# Side chains at the interface of a minibinder and a DUF5333 protein

The surface that the binder covered on its target, a DUF5333 domain-containing protein from Rhodobacterales, was mostly helical. It combined a stretch of aliphatic side chains and a tryptophan with a cluster of charged residues and a patch of mixed character. The binder, a minibinder of 74 residues, met this surface with its first helix, its third helix and a short C-terminal loop.

Target sequence: MRLMMTALLGLGLLAAPVSAKPPLREVAAIDDALLDVGIADAIRDHCPTIEARLIKATAFLWRLKGQANDLGYTDAEIDAYRKSDAEKERLKARGRAFFKARGVDTSDPQSYCALGLEEIQKQSRIGSLLRAK

Starting binder sequence: DESVVTEDERRERAGFARFAARILAKENGGDERAALREIERKLREAEREGGAAGLRAAVDALYRELLSALAPLD

Predicted starting complex, target first:
Amino acid sequence: MRLMMTALLGLGLLAAPVSAKPPLREVAAIDDALLDVGIADAIRDHCPTIEARLIKATAFLWRLKGQANDLGYTDAEIDAYRKSDAEKERLKARGRAFFKARGVDTSDPQSYCALGLEEIQKQSRIGSLLRAK
Amino acid sequence: DESVVTEDERRERAGFARFAARILAKENGGDERAALREIERKLREAEREGGAAGLRAAVDALYRELLSALAPLD
Repeated sequence: MRLMMTALLGLGLLAAPVSAKPPLREVAAIDDALLDVGIADAIRDHCPTIEARLIKATAFLWRLKGQANDLGYTDAEIDAYRKSDAEKERLKARGRAFFKARGVDTSDPQSYCALGLEEIQKQSRIGSLLRAK
Repeated sequence: DESVVTEDERRERAGFARFAARILAKENGGDERAALREIERKLREAEREGGAAGLRAAVDALYRELLSALAPLD
């Protein structure tokens, strides 16, 4: 009994944290970064005078995949996350909330331009993925 | 000016095509050099057919393909 309890406490502490790995949507370092890419993409899609920094954005996404691997997520887990319609809709909803909070009118492309220029000017992560034409 | 593709734009696009080829070959299990040749062919054809606007649209389409491949975005 005590050997089993002692082994459970030692192995349990080591096993329990490992077995409680959260889904990728709960890993802020990954999910927030993907949200920023999605926001940048929406800005350039709606604002004709702002463009994506293609190499920088692509390299950033590739690096995020590597970061998820380093955190212990398999390629299969990452693939399931990327291809999930539920995760796409959830990130879209987060993006809509961000735009609403920042005063973007989704029926007015100029409000996306104003936001994009603000992000570029303050050198935010979103702005770092964009360039004014 | 919108009708002109600058040297900086061409350089960025060439680097982007190389990144795209590597990623798409890895995702599809193909040869990276063959993927690059196909991307470059499509971009040249788009520029030949639609000038700078055609090229930029084709580059944008490639970028959206990579977003879909690498993230739950689209």

All structures and effects described here were predicted, and none was measured. Each step compared a single substitution in the binder with the incumbent, the best design up to that point.

## The terminal loop and the first helix

The first step put isoleucine in place of Pro72, and the predicted effect was strongly negative. This loop proline had nestled among the target's Leu34, Tyr81, Arg82, Glu87, Lys88 and Leu91. The variant could not be placed reliably, so its contacts were unknown. Proline restricts the backbone, and isoleucine may have failed to hold the loop in shape.

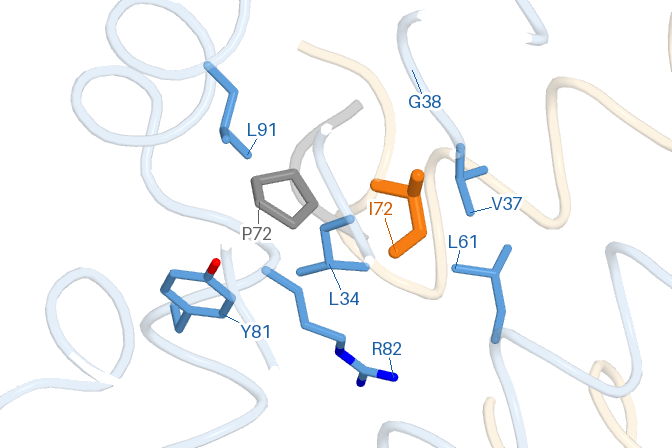
Isoleucine (orange) in place of Pro72 (gray), with the variant laid onto the earlier pose and target residues, including Leu34, Tyr81, Arg82 and Leu91, in blue. Dashes in these pictures mark polar contacts in a single prediction; the text follows the consensus of the predictions, so the two can differ.

Leucine in place of Phe16 ranked far lower. From the first helix, the phenyl ring had rested against the target's Leu54 and Ile55. No dependable arrangement emerged with leucine, which suggested that the smaller side chain could not stand in for the broad ring.

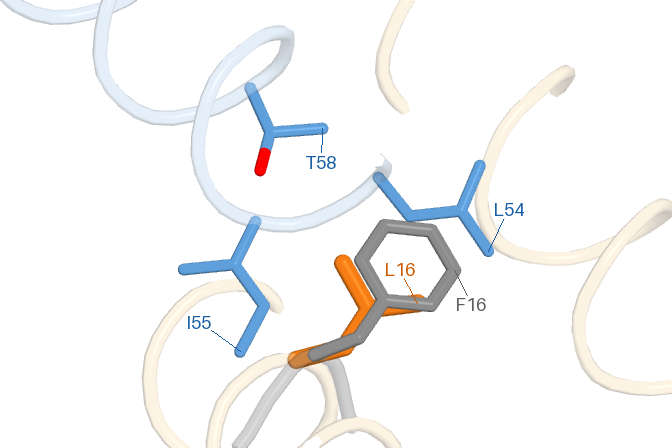
Leucine in place of Phe16, beside target residues Leu54, Ile55 and Thr58.

With alanine in place of Pro72, the design came out far behind in the prediction. The binder's position was again uncertain, leaving nothing to compare with proline's fit around the target's Tyr81 and Arg82. Since a small side chain also fared badly, excess bulk seemed an insufficient explanation at this position.

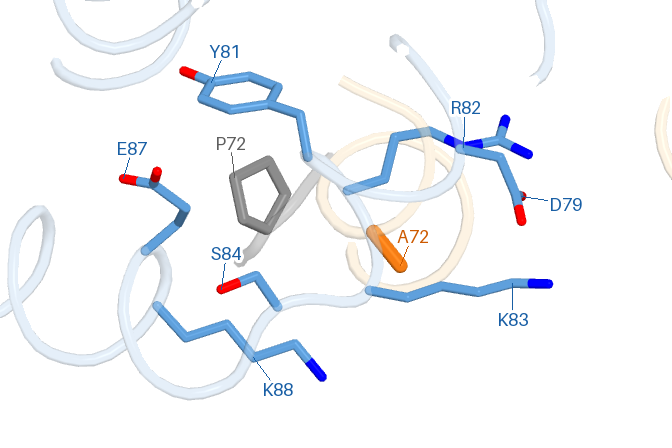
Alanine in place of Pro72, laid onto the earlier pose near target residues Tyr81, Arg82, Glu87 and Lys88.

## The helices facing the target's Leu54 to Trp62

Histidine in place of Leu66, in the third helix, brought a large predicted loss. Leucine had touched the target's Thr58, whereas histidine found no lasting partner and the binder shifted. Its Val59 reached the target's Leu54, its Phe16 left that residue, and its Tyr63 lost the target's Arg44 and Ala52. The polar ring probably disturbed the seating of the helices.

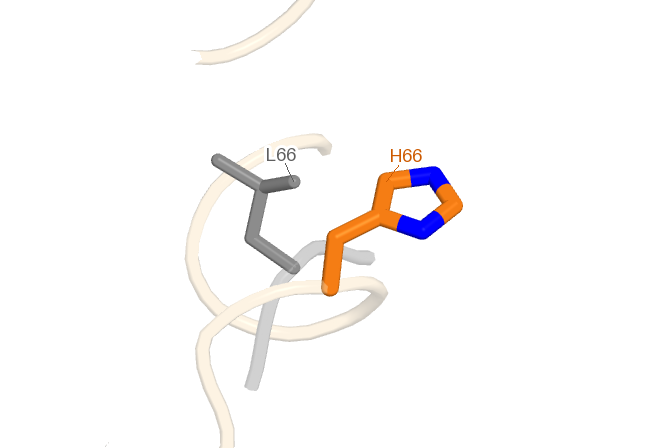
Histidine in place of Leu66, with the old binder laid onto the new pose and no target residue near enough to draw.

Leucine in place of Phe19 made the modelled interaction much stronger. Both versions of this first-helix residue lay against the target's Ile55, Thr58 and Ala59. Elsewhere, the binder's Glu27 gained contact with the target's Trp62, and a backbone hydrogen bond to the target's Arg82 passed from binder Ala69 to Leu70. The smaller side chain may have let the helix settle more comfortably on the same partners. The Leu19 design became the incumbent.

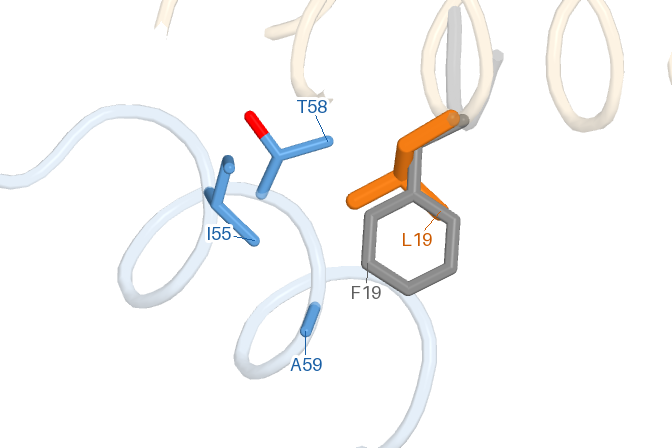
Leucine in place of Phe19, with target residues Ile55, Thr58 and Ala59.

Next came aspartate in place of Phe16, which ranked lower. The ring had leaned on the target's Leu54, while aspartate met the target's Ile55 with the binder in a different orientation. A carboxylate is costly to remove from water and was probably a poor match for these aliphatic neighbours.

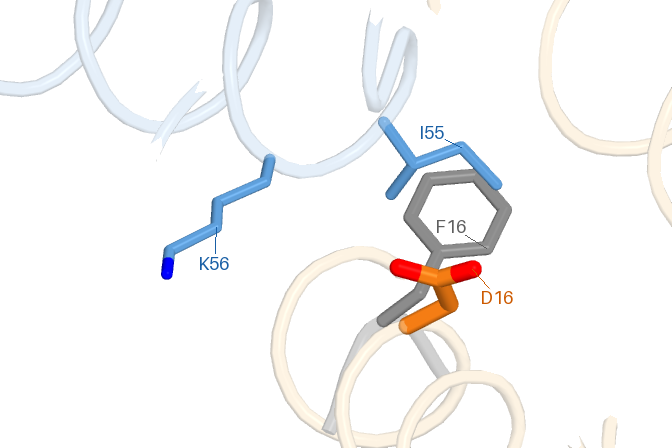
Aspartate in place of Phe16, with the old binder laid onto the new pose near target residues Ile55 and Lys56.

The predicted effect of leucine in place of Ile23 was strongly negative. Both isomers reached the target's Trp62 from the first helix, but in the variant the binder's Glu27 and Leu70 lost touch with that ring. New contacts, including a salt bridge from Glu27 to the target's Lys65, did not compensate. Isoleucine branches closer to the backbone, a shape that may have helped the surrounding residues fit around the tryptophan.

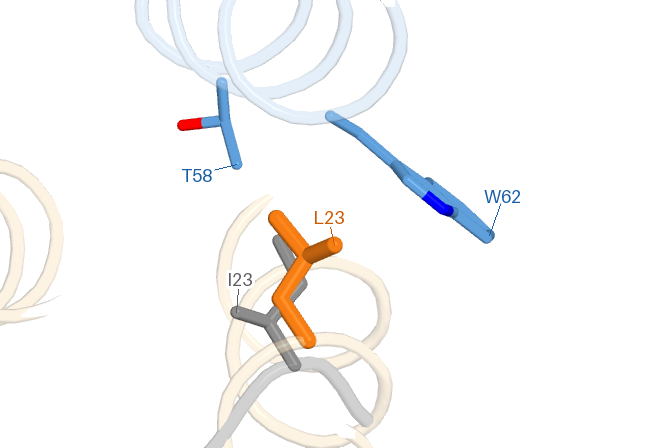
Leucine in place of Ile23, with target residues Thr58 and Trp62.

## Along the terminal loop

Tyrosine in place of Asp74, the binder's last residue, left the ranking about where it was. Aspartate had formed a salt bridge with the target's Lys88. Tyrosine made a backbone hydrogen bond to that lysine, and both touched and hydrogen-bonded to the target's Asp41. The exchange appeared roughly even, and Asp74 stayed.

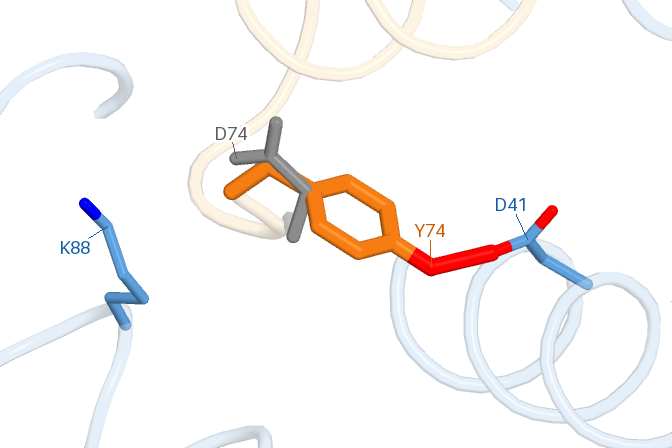
Tyrosine in place of Asp74, with target residues Asp41 and Lys88.

Phenylalanine in place of Ala71 came out far behind in the prediction. Alanine had contacted the target's Leu34, and the ring extended this to Ile30, Leu64, Lys65 and Tyr81. However, the binder's Glu27 lost the target's Trp62 and Arg82, and binder Leu70 lost its backbone hydrogen bond. Accommodating the ring probably strained the fit elsewhere, so that broader local contact brought no net benefit.

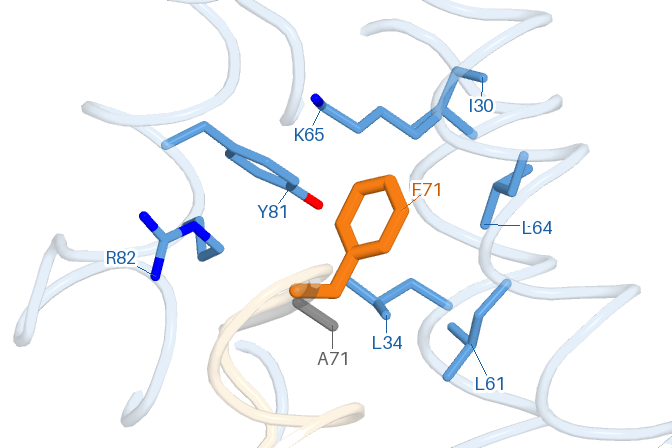
Phenylalanine in place of Ala71, among target residues Ile30, Leu34, Leu64, Lys65 and Tyr81.

With leucine in place of Pro72, the modelled interaction became much weaker. Leucine retained most of proline's partners, gaining the target's Leu34 and losing Lys88, while the binder's Glu27 slipped off the target's Trp62. Together with the isoleucine and alanine results, this pointed to a need for proline's compact ring or its restraint on the backbone.

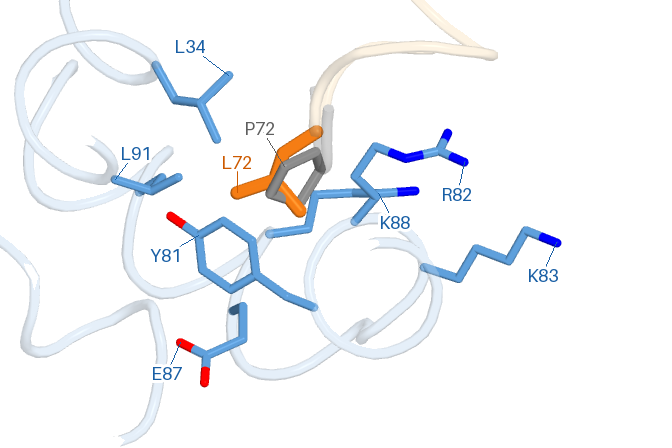
Leucine in place of Pro72, with target residues Leu34, Tyr81, Arg82, Glu87, Lys88 and Leu91.

## The helical body of the binder

Leucine in place of Glu27, in the first helix, produced a predicted gain. Glutamate had touched the target's Trp62 and formed a salt bridge with its Arg82. Leucine gave up that bridge and lay against the target's Trp62 and Lys65, while backbone hydrogen bonds to Arg82 came from binder Ser68 and Ala69 instead of Leu70. A nonpolar side chain plausibly suited the indole ring and the lysine's hydrocarbon stem. Leu27 joined Leu19 in the incumbent.

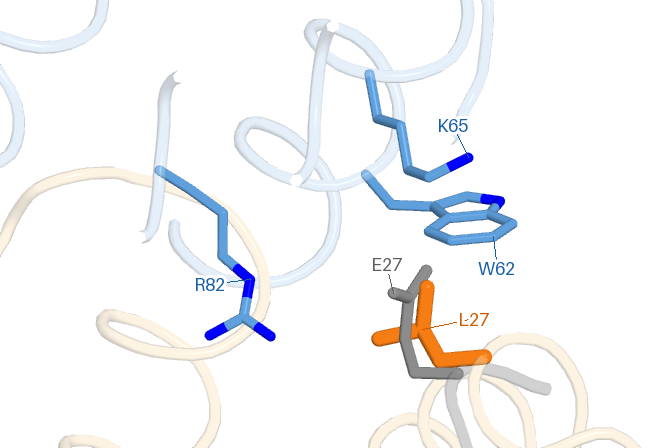
Leucine in place of Glu27, with target residues Trp62, Lys65 and Arg82.

Glutamate in place of Ala34 was neutral in the prediction. Neither residue made a persistent contact with the target from this site in the second helix, which probably explained the indifference. Alanine was kept.

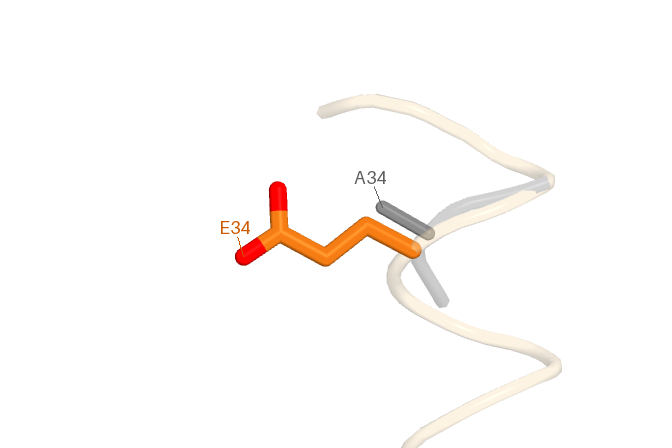
Glutamate in place of Ala34, with no target residue close enough to show.

Valine in place of Leu66 ranked about level with the incumbent. Leucine by then only grazed the target's Thr58; valine sat against it more fully, but binder Ala69 lost its backbone hydrogen bond to the target's Arg82. Set beside the histidine result, this suggested that aliphatic character mattered more than exact size. Leucine remained.

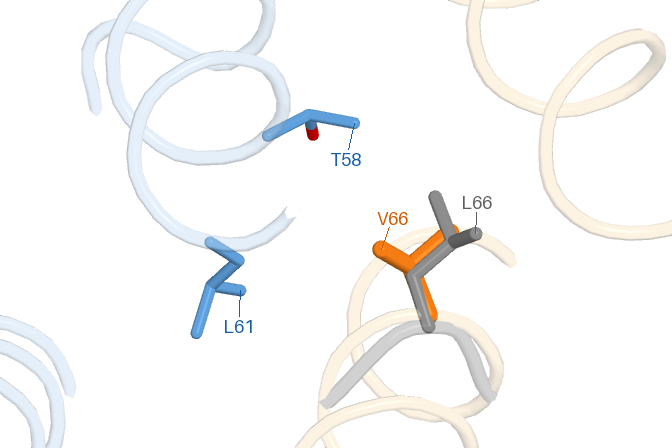
Valine in place of Leu66, with target residues Thr58 and Leu61.

## The binder's tail and the target's Trp62

Glutamine in place of Asp74 made no appreciable predicted difference. In this incumbent, aspartate paired with the target's Lys92, whereas glutamine made a backbone hydrogen bond to the target's Lys88. As with tyrosine, the side-chain charge seemed dispensable, and the incumbent stood.

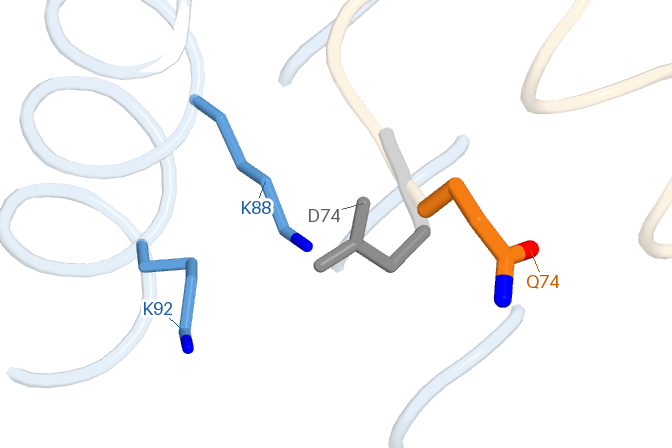
Glutamine in place of Asp74, with target residues Lys88 and Lys92.

Phenylalanine in place of Leu73 came out about even in the prediction and was not carried forward. Both residues covered the target's Val37 and Gly38, although a few contacts changed elsewhere. Glycine leaves room on a helix surface, which may have allowed either hydrophobic shape to fit.

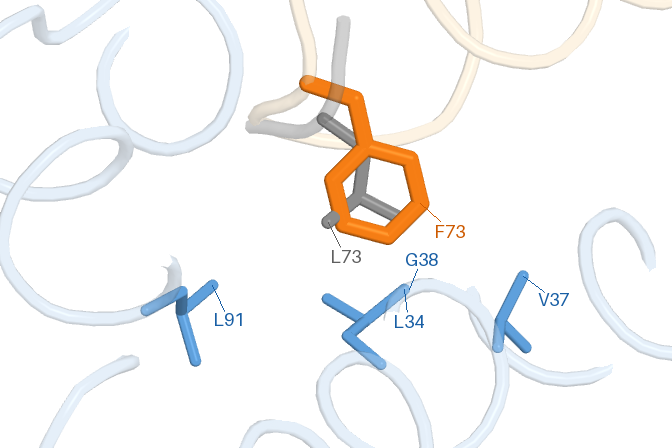
Phenylalanine in place of Leu73, with target residues Leu34, Val37, Gly38 and Leu91.

For asparagine in place of Ala71, the predicted effect was negative. Asparagine kept alanine's contact with the target's Leu34, hydrogen-bonded to its backbone and reached the target's Leu61. Next door, binder Pro72 gained Leu34 but lost the target's Glu87 and Lys88. As with phenylalanine, a larger residue seemed to win contacts at the expense of others.

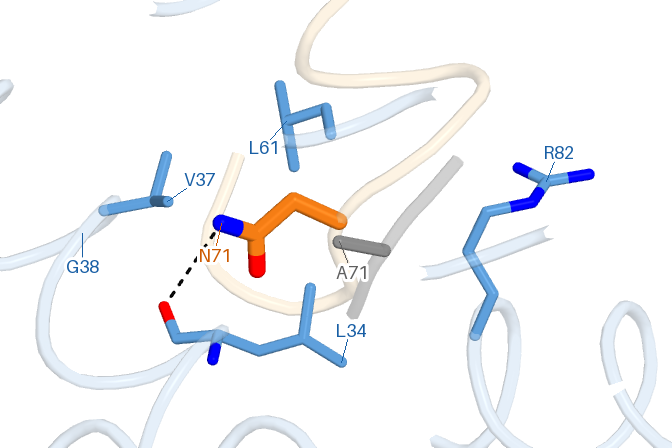
Asparagine in place of Ala71, with target residues Leu34, Val37, Gly38, Leu61 and Arg82.

Arginine in place of Lys26 left the ranking essentially unchanged. Each stretched from the first helix to the target's Trp62, and their long, positively charged side chains apparently served equally well. Lysine was retained.

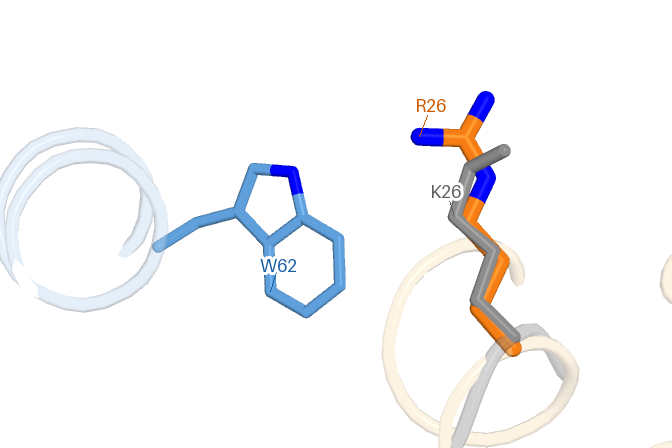
Arginine in place of Lys26, beside target residue Trp62.

## The whole interface

The best design carried leucine in place of both Phe19 and Glu27. It ranked far higher than the starting binder, and its interface was predicted with confidence.

Final binder sequence: DESVVTEDERRERAGFARLAARILAKLNGGDERAALREIERKLREAEREGGAAGLRAAVDALYRELLSALAPLD

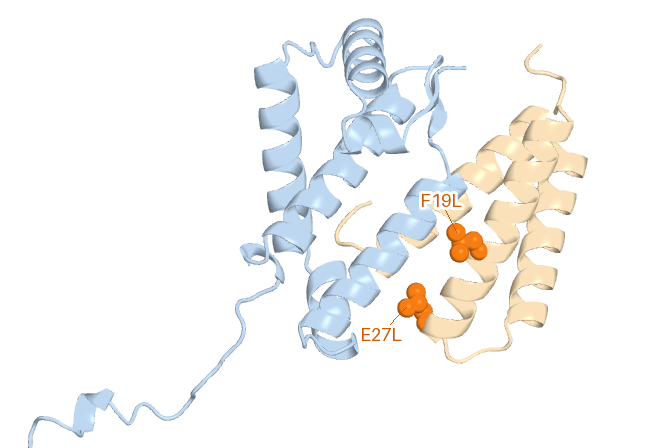
The final complex, with the target in pale blue, the binder in pale orange and the substituted Leu19 and Leu27 side chains as orange spheres.

On the binder's first helix, the predictions favored hydrophobic residues of particular shapes: phenylalanine at 16 against the target's Leu54, leucine at 19 over its Ile55, Thr58 and Ala59, and isoleucine at 23 with leucine at 27 around its Trp62. On the third helix, they favored an aliphatic residue at 66. The binder's Asp60 and Arg64 formed salt bridges with the target's Arg44, Asp41 and Asp45 cluster, and binder Tyr63, Leu67 and Leu70 added close contacts, but no step tested these positions.

In the binder's loop, the predictions favored a small alanine at 71 followed by proline at 72. Positions 26, 34, 73 and 74 tolerated the alternatives tried. The changes to avoid were replacing Pro72 or Phe16, enlarging Ala71, putting histidine at 66, and even exchanging Ile23 for its isomer leucine.